Fitting an antibody to a transcription-repair-coupling factor domain

A surface that mixes hydrophobic side chains with charged ones sets a binder two tasks: to shield the oily groups from water, and to offer partners to any charges it covers. Such a site, built from helices, a strand and loops, faced this antibody Fv. Its target was a transcription-repair-coupling factor C-terminal domain-containing protein from Planctomycetota.

Target sequence: MLEDELNDLFGRICPEVQKLLELAEIRILASAAGMRAITLNGNDIVFSLEKDNSKKVIDIFAKAPGKLRIPDPLTAYIRLESKYLEPDTICAVLRKMLRKKG

Starting antibody: VH: QVQLVQSGAEVKKPGSSVKVSCKASGGTLLWSEVSWVRQAPGQGLEWMGRIFLILGKTNYAQKFQGRVTITADESTSTAYMELSSLRSEDTAVYYCASHTLMLSPDGQRSDIWGQGTMVTVSS VL: DIQMTQSPSSLSASVGDRVTITCRASQGVGKYLAWYQQKPGKAPKLLIYDASNLKTGVPSRFSGSGSGTDFTFTISSLQPEDIATYYCQQLFSDPDTFGGGTKVEIK

All structures and binding outcomes here were computed predictions, and none was measured. Antibody residues carry H: or L: for the heavy or light chain, and target residues have no prefix. Numbering is sequential along each chain and follows no antibody convention.

The first mutant combined H:I54V in CDR-H2 with H:L101I in CDR-H3. H:Ile54 had rested against Ala92, Val93 and Lys96, and H:Leu101 against Leu80, Tyr84 and Val93. The pair improved predicted binding over the starting design and was kept. H:Val54 touched only Ala92, while H:Ile101 let go of Val93 but retained the backbone hydrogen bond to Glu81. Fewer contacts did not explain the gain, and neither mutation could be credited alone.

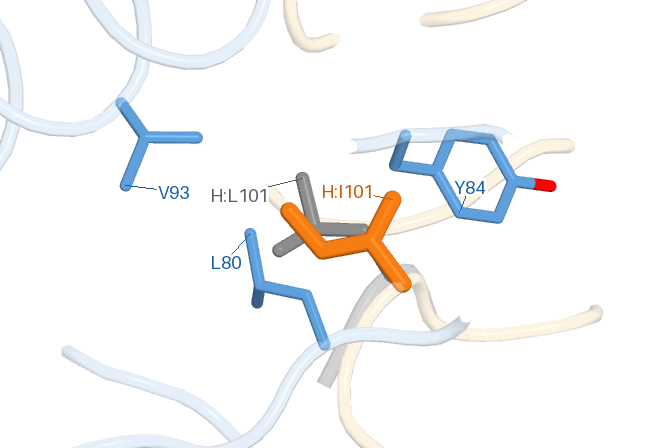
H:L101I beside Leu80, Tyr84 and Val93, with the old side chain gray, the new one orange and target residues blue. These views use one predicted model apiece and draw its polar contacts as dashes; some don't hold up in repeat predictions, and the text doesn't count them.

H:V54L enlarged the valine that touched Ala92. Set against the best design so far, this mutant was indistinguishable in predicted binding, so valine stayed. Leucine also reached Val93 and Lys96, but neighboring H:Leu55 lost contact with Asp88, perhaps cancelling any benefit.

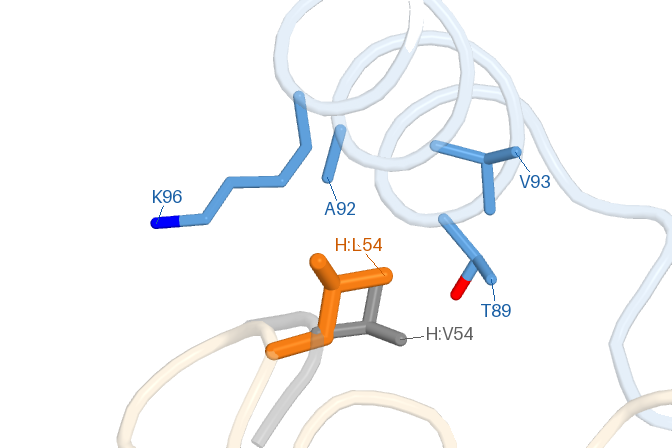
H:V54L with Thr89, Ala92, Val93 and Lys96.

H:T100D changed a CDR-H3 threonine that had no lasting contact with the target. It was expected to raise affinity and was carried forward. The aspartate formed a salt bridge with Lys67, and H:Met102 gained packing and a backbone hydrogen bond to the same lysine. Engaging Lys67 probably outweighed the loss of contacts with Pro65 and of the hydrogen bond between H:His99 and Tyr84.

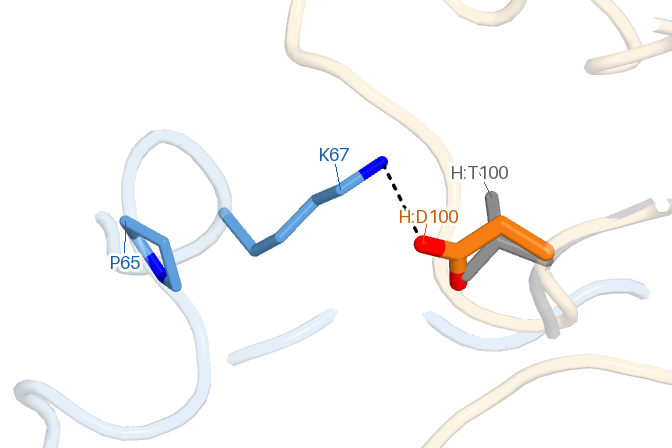
H:T100D with Pro65 and Lys67.

Farther along that loop, H:S104D replaced a serine whose backbone hydrogen-bonded to Arg69. It did essentially nothing to predicted binding and was set aside. The backbone bond survived, and the aspartate added a salt bridge to Lys67. With H:Asp100 already paired to that lysine, another acid may have had little to offer.

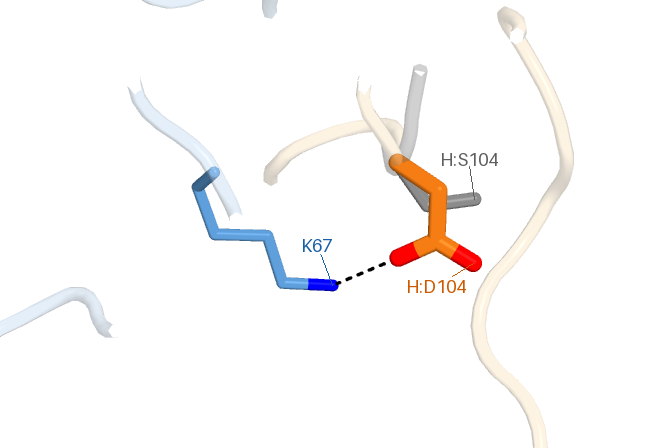
H:S104D with Lys67.

The next mutant joined H:F52L with H:M102F. H:Phe52, in CDR-H2, had lain against Tyr84 and Thr89, and H:Met102 against Ala64, Lys67, Ile78, Leu80 and Met97. Modelled binding matched that of the best design so far, and neither mutation was kept. H:Leu52 lost Thr89, while H:Phe102 gained Val93 but gave up Ala64 and the backbone bond to Lys67, possibly an even trade.

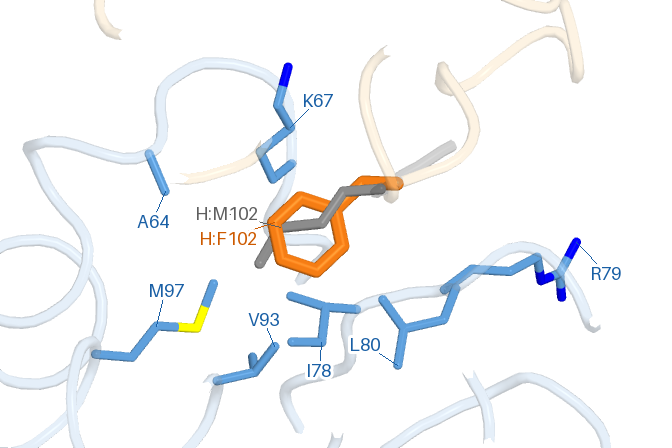
H:M102F among Ala64, Lys67, Ile78, Leu80, Val93 and Met97.

H:L103F and H:S104N altered adjacent CDR-H3 residues, a leucine lying along Arg79, Leu80 and Glu81 and the serine bonded to Arg69. Together they were expected to leave affinity intact, and were not adopted. Phenylalanine kept the leucine's partners, and asparagine added a hydrogen bond to Lys67. The bonds to Arg79 and Arg69 came from the antibody backbone, which may explain the tolerance for new side chains.

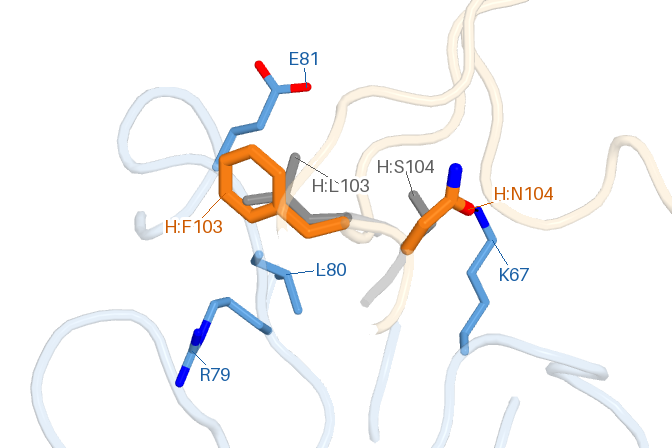
H:L103F and H:S104N with Lys67, Arg79, Leu80 and Glu81.

In CDR-H1, H:L30I came with H:E33D. H:Leu30 had only grazed Lys96, whereas H:Glu33 both leaned on Tyr84 and hydrogen-bonded to it. The effect on computed binding was negligible, and the pair was dropped. H:Ile30 remained peripheral, and the shorter H:Asp33 lost the packing but kept the hydrogen bond, which may have sufficed.

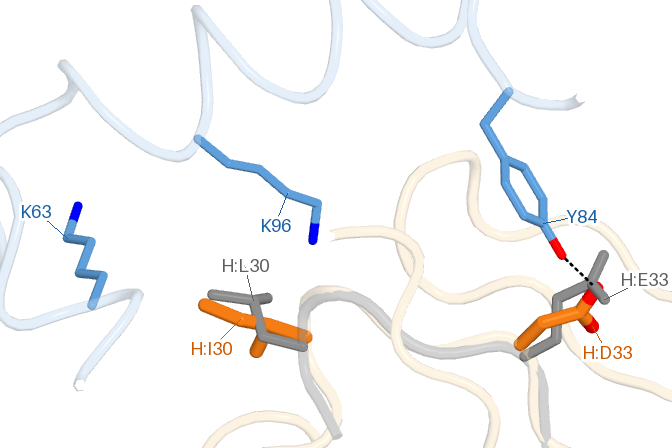
H:E33D and H:L30I with Lys63, Tyr84 and Lys96.

H:D106N removed the charge from a CDR-H3 residue that just brushed Arg69. Compared with the best design so far, the mutant was predicted to bind about equally and was not retained. Asparagine found no stable partner, although H:Pro105 settled against Arg69. The acid had probably contributed little.

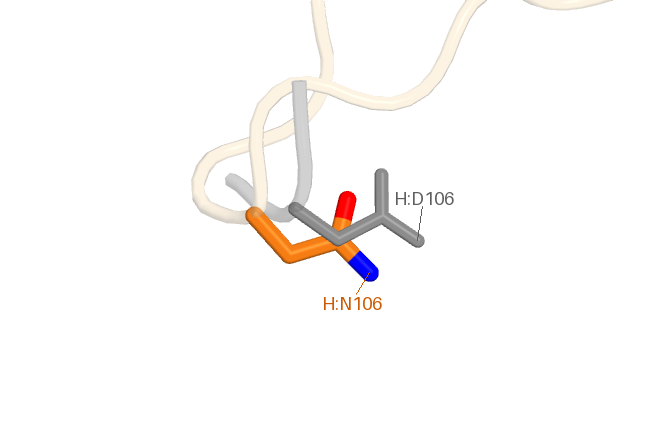
H:D106N, with no target residue near enough to be drawn.

H:L55D and H:I101V replaced the CDR-H2 leucine touching Asp88 and the isoleucine touching Leu80 and Tyr84. Affinity was expected to stay about level, and both were left behind. H:Asp55 merely skimmed Ala92, and H:Val101 lost Leu80 while holding Tyr84 and Glu81. A salt bridge gained between H:Glu33 and Lys83 may have offset the losses.

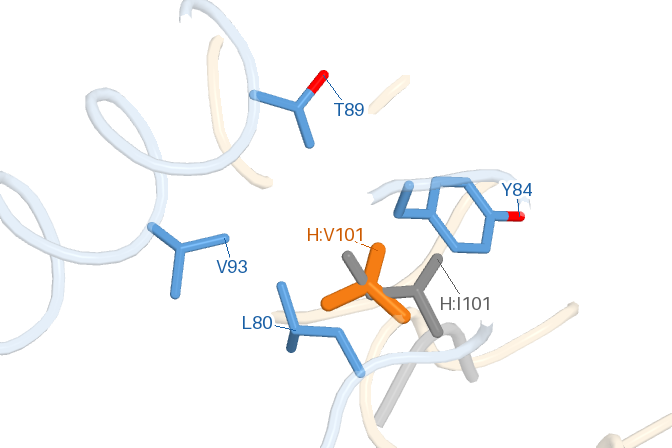
H:I101V with Leu80, Tyr84, Thr89 and Val93.

Another mutant paired H:L55Q with H:L103Y, changing the leucine against Asp88 and the one along Arg79, Leu80 and Glu81. It reduced predicted binding and was discarded. Tyrosine preserved the contacts at its position, but glutamine made only glancing ones, and H:Met102 lost Ala64. Looser packing was a plausible cause, though the blame could not be assigned to either mutation.

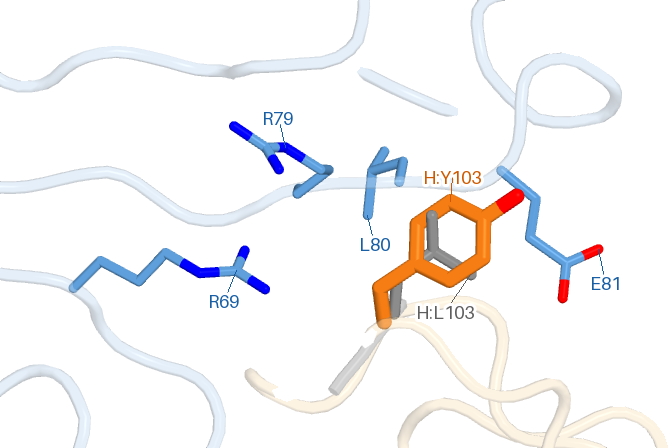
H:L103Y with Arg69, Arg79, Leu80 and Glu81.

H:I101Y put an aromatic ring in place of the isoleucine against Leu80 and Tyr84. Set against the best design so far, its predicted binding was far inferior, so isoleucine stayed. Tyrosine kept Tyr84 and the backbone bond to Glu81 but exchanged Leu80 for Val93, and H:Arg50 came near the similarly charged Lys83. Since leucine, isoleucine and valine had all been accommodated, the bulky, polar-tipped ring probably fitted this hydrophobic spot poorly.

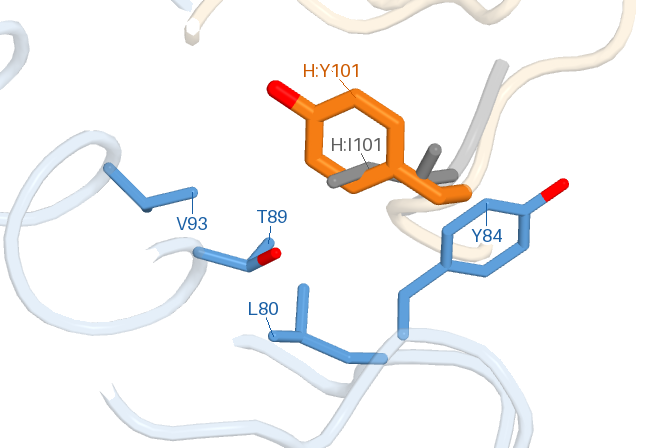
H:I101Y with Leu80, Tyr84, Thr89 and Val93.

H:L55N changed only the leucine beside Asp88. It was expected to lower affinity and was rejected. Asparagine lay against Ala92 instead, while H:Phe52 lost Thr89 and H:His99 lost its bond to Glu81 and its packing with Tyr84. Leucine may have helped seat the surrounding loops, although the earlier neutral result with aspartate, alongside H:I101V, argued against a simple ban on polar residues.

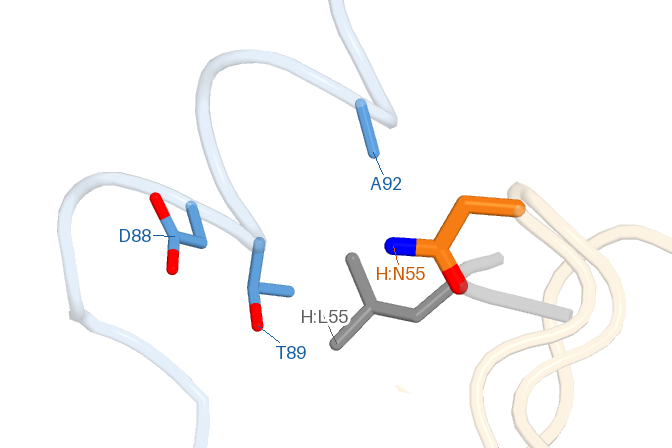
H:L55N with Asp88, Thr89 and Ala92.

In CDR-L3, L:L91D was combined with L:D96Y. L:Leu91 had scarcely reached Lys83, and L:Asp96 had no consistent target partner. The pair improved predicted binding and was carried forward. Lys83 now formed hydrogen bonds with the backbone of L:Asp91 and with L:Tyr96, a salt bridge with H:Glu33, and a packing contact with L:Tyr32. Surrounding the lysine with partners probably produced the gain, but the share of each mutation was unknown.

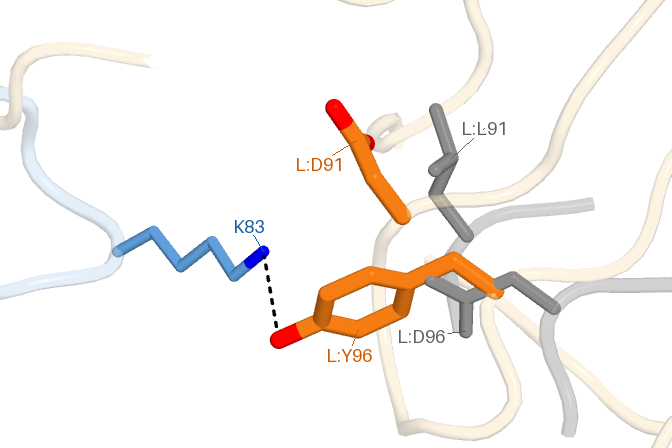
L:L91D and L:D96Y with Lys83.

H:T28W and H:D100H replaced a CDR-H1 threonine at the fringe of Lys63 and the aspartate paired with Lys67. In modelled binding this mutant could not be told from the best design so far, which stood. Both new rings lay against Lys67, and L:Tyr96 lost its bond to Lys83. Packing around Lys67 may have substituted for the salt bridge.

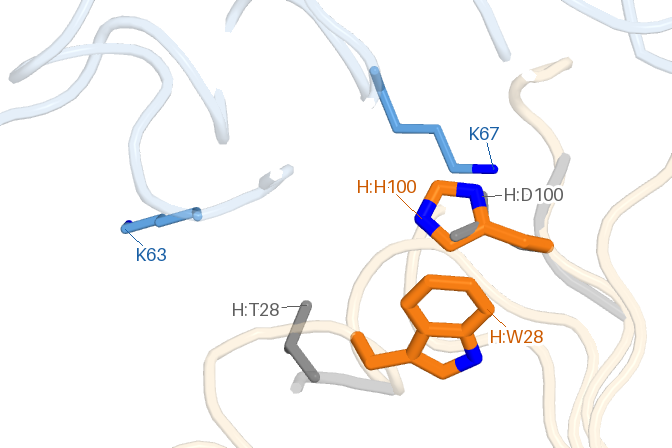
H:D100H and H:T28W with Lys63 and Lys67.

H:D100T returned the aspartate that bridged to Lys67 to the original threonine. The reversion was expected to lower affinity, so aspartate remained. Threonine only brushed Glu81 and Tyr84, and H:Met102 left Lys67 for Pro65. This mirrored the earlier change and supported the inference that engaging Lys67 mattered.

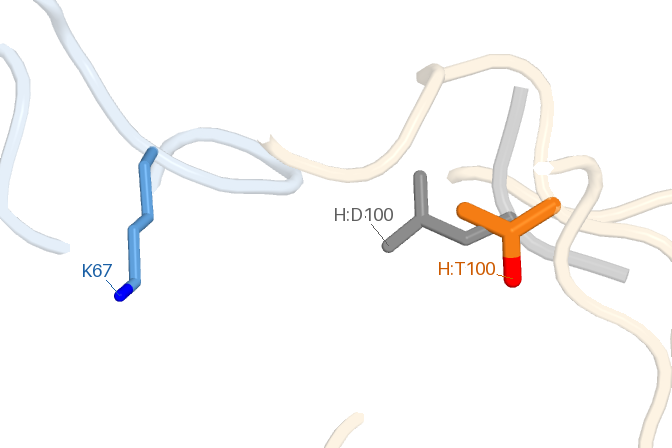
H:D100T with Lys67.

H:S110D changed a CDR-H3 serine in faint contact with Lys67. It made essentially no difference to predicted binding and was not kept. The aspartate formed a salt bridge to Lys67, while H:Pro105 lost Gly66. As with H:S104D, a second acid for this lysine appeared redundant.

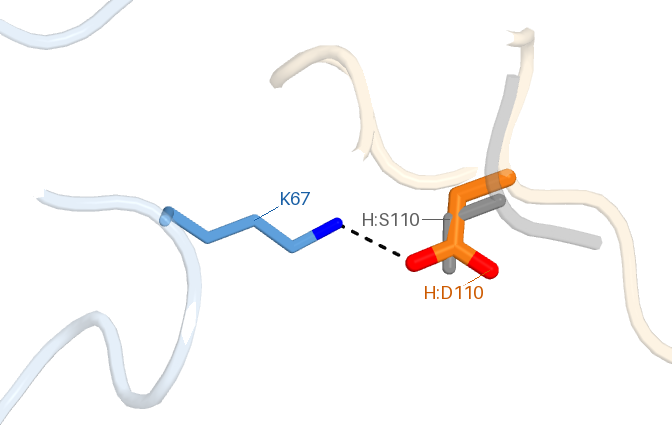
H:S110D with Lys67.

The best design overall carried H:I54V, H:T100D, H:L101I, L:L91D and L:D96Y. It was predicted to bind far better than the starting antibody, with moderate confidence in the modelled interface.

Final antibody: VH: QVQLVQSGAEVKKPGSSVKVSCKASGGTLLWSEVSWVRQAPGQGLEWMGRIFLVLGKTNYAQKFQGRVTITADESTSTAYMELSSLRSEDTAVYYCASHDIMLSPDGQRSDIWGQGTMVTVSS VL: DIQMTQSPSSLSASVGDRVTITCRASQGVGKYLAWYQQKPGKAPKLLIYDASNLKTGVPSRFSGSGSGTDFTFTISSLQPEDIATYYCQQDFSDPYTFGGGTKVEIK

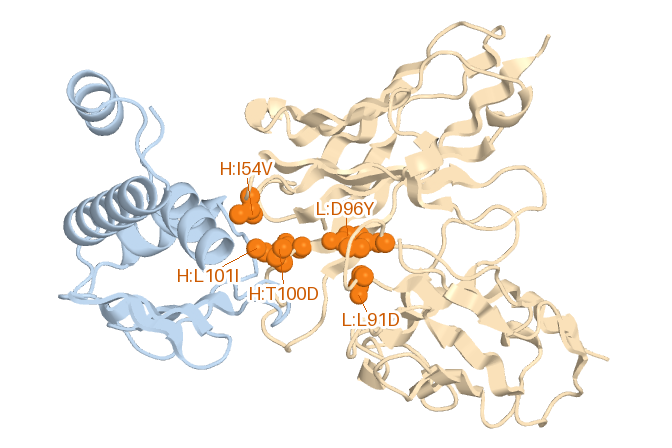
The whole final complex, with the target pale blue, the antibody pale orange and side chains that differ from the start as orange spheres.

The predictions favored a hydrophobic core with partners for two target lysines. H:Trp31, which was never varied, covered Ala64, Val93 and Met97. H:Phe52 and H:Ile101 met Tyr84, H:Met102 met Ile78 and Leu80, and the CDR-H3 backbone bonded to Arg69, Arg79 and Glu81. At Lys67, aspartate at H:100 was preferred to threonine, although histidine together with H:Trp28 served about as well. Lys83 was best served by L:Asp91 and L:Tyr96 together, supported by H:Glu33 and L:Tyr32.

They also favored an aliphatic side chain at H:101, valine or leucine at H:54, and keeping leucine at H:55. Extra acids near an already paired Lys67 brought no predicted benefit, nor did the mutants with aromatic rings at H:102 or H:103. The changes they disfavored were asparagine at H:55, glutamine there combined with tyrosine at H:103, and above all tyrosine at H:101.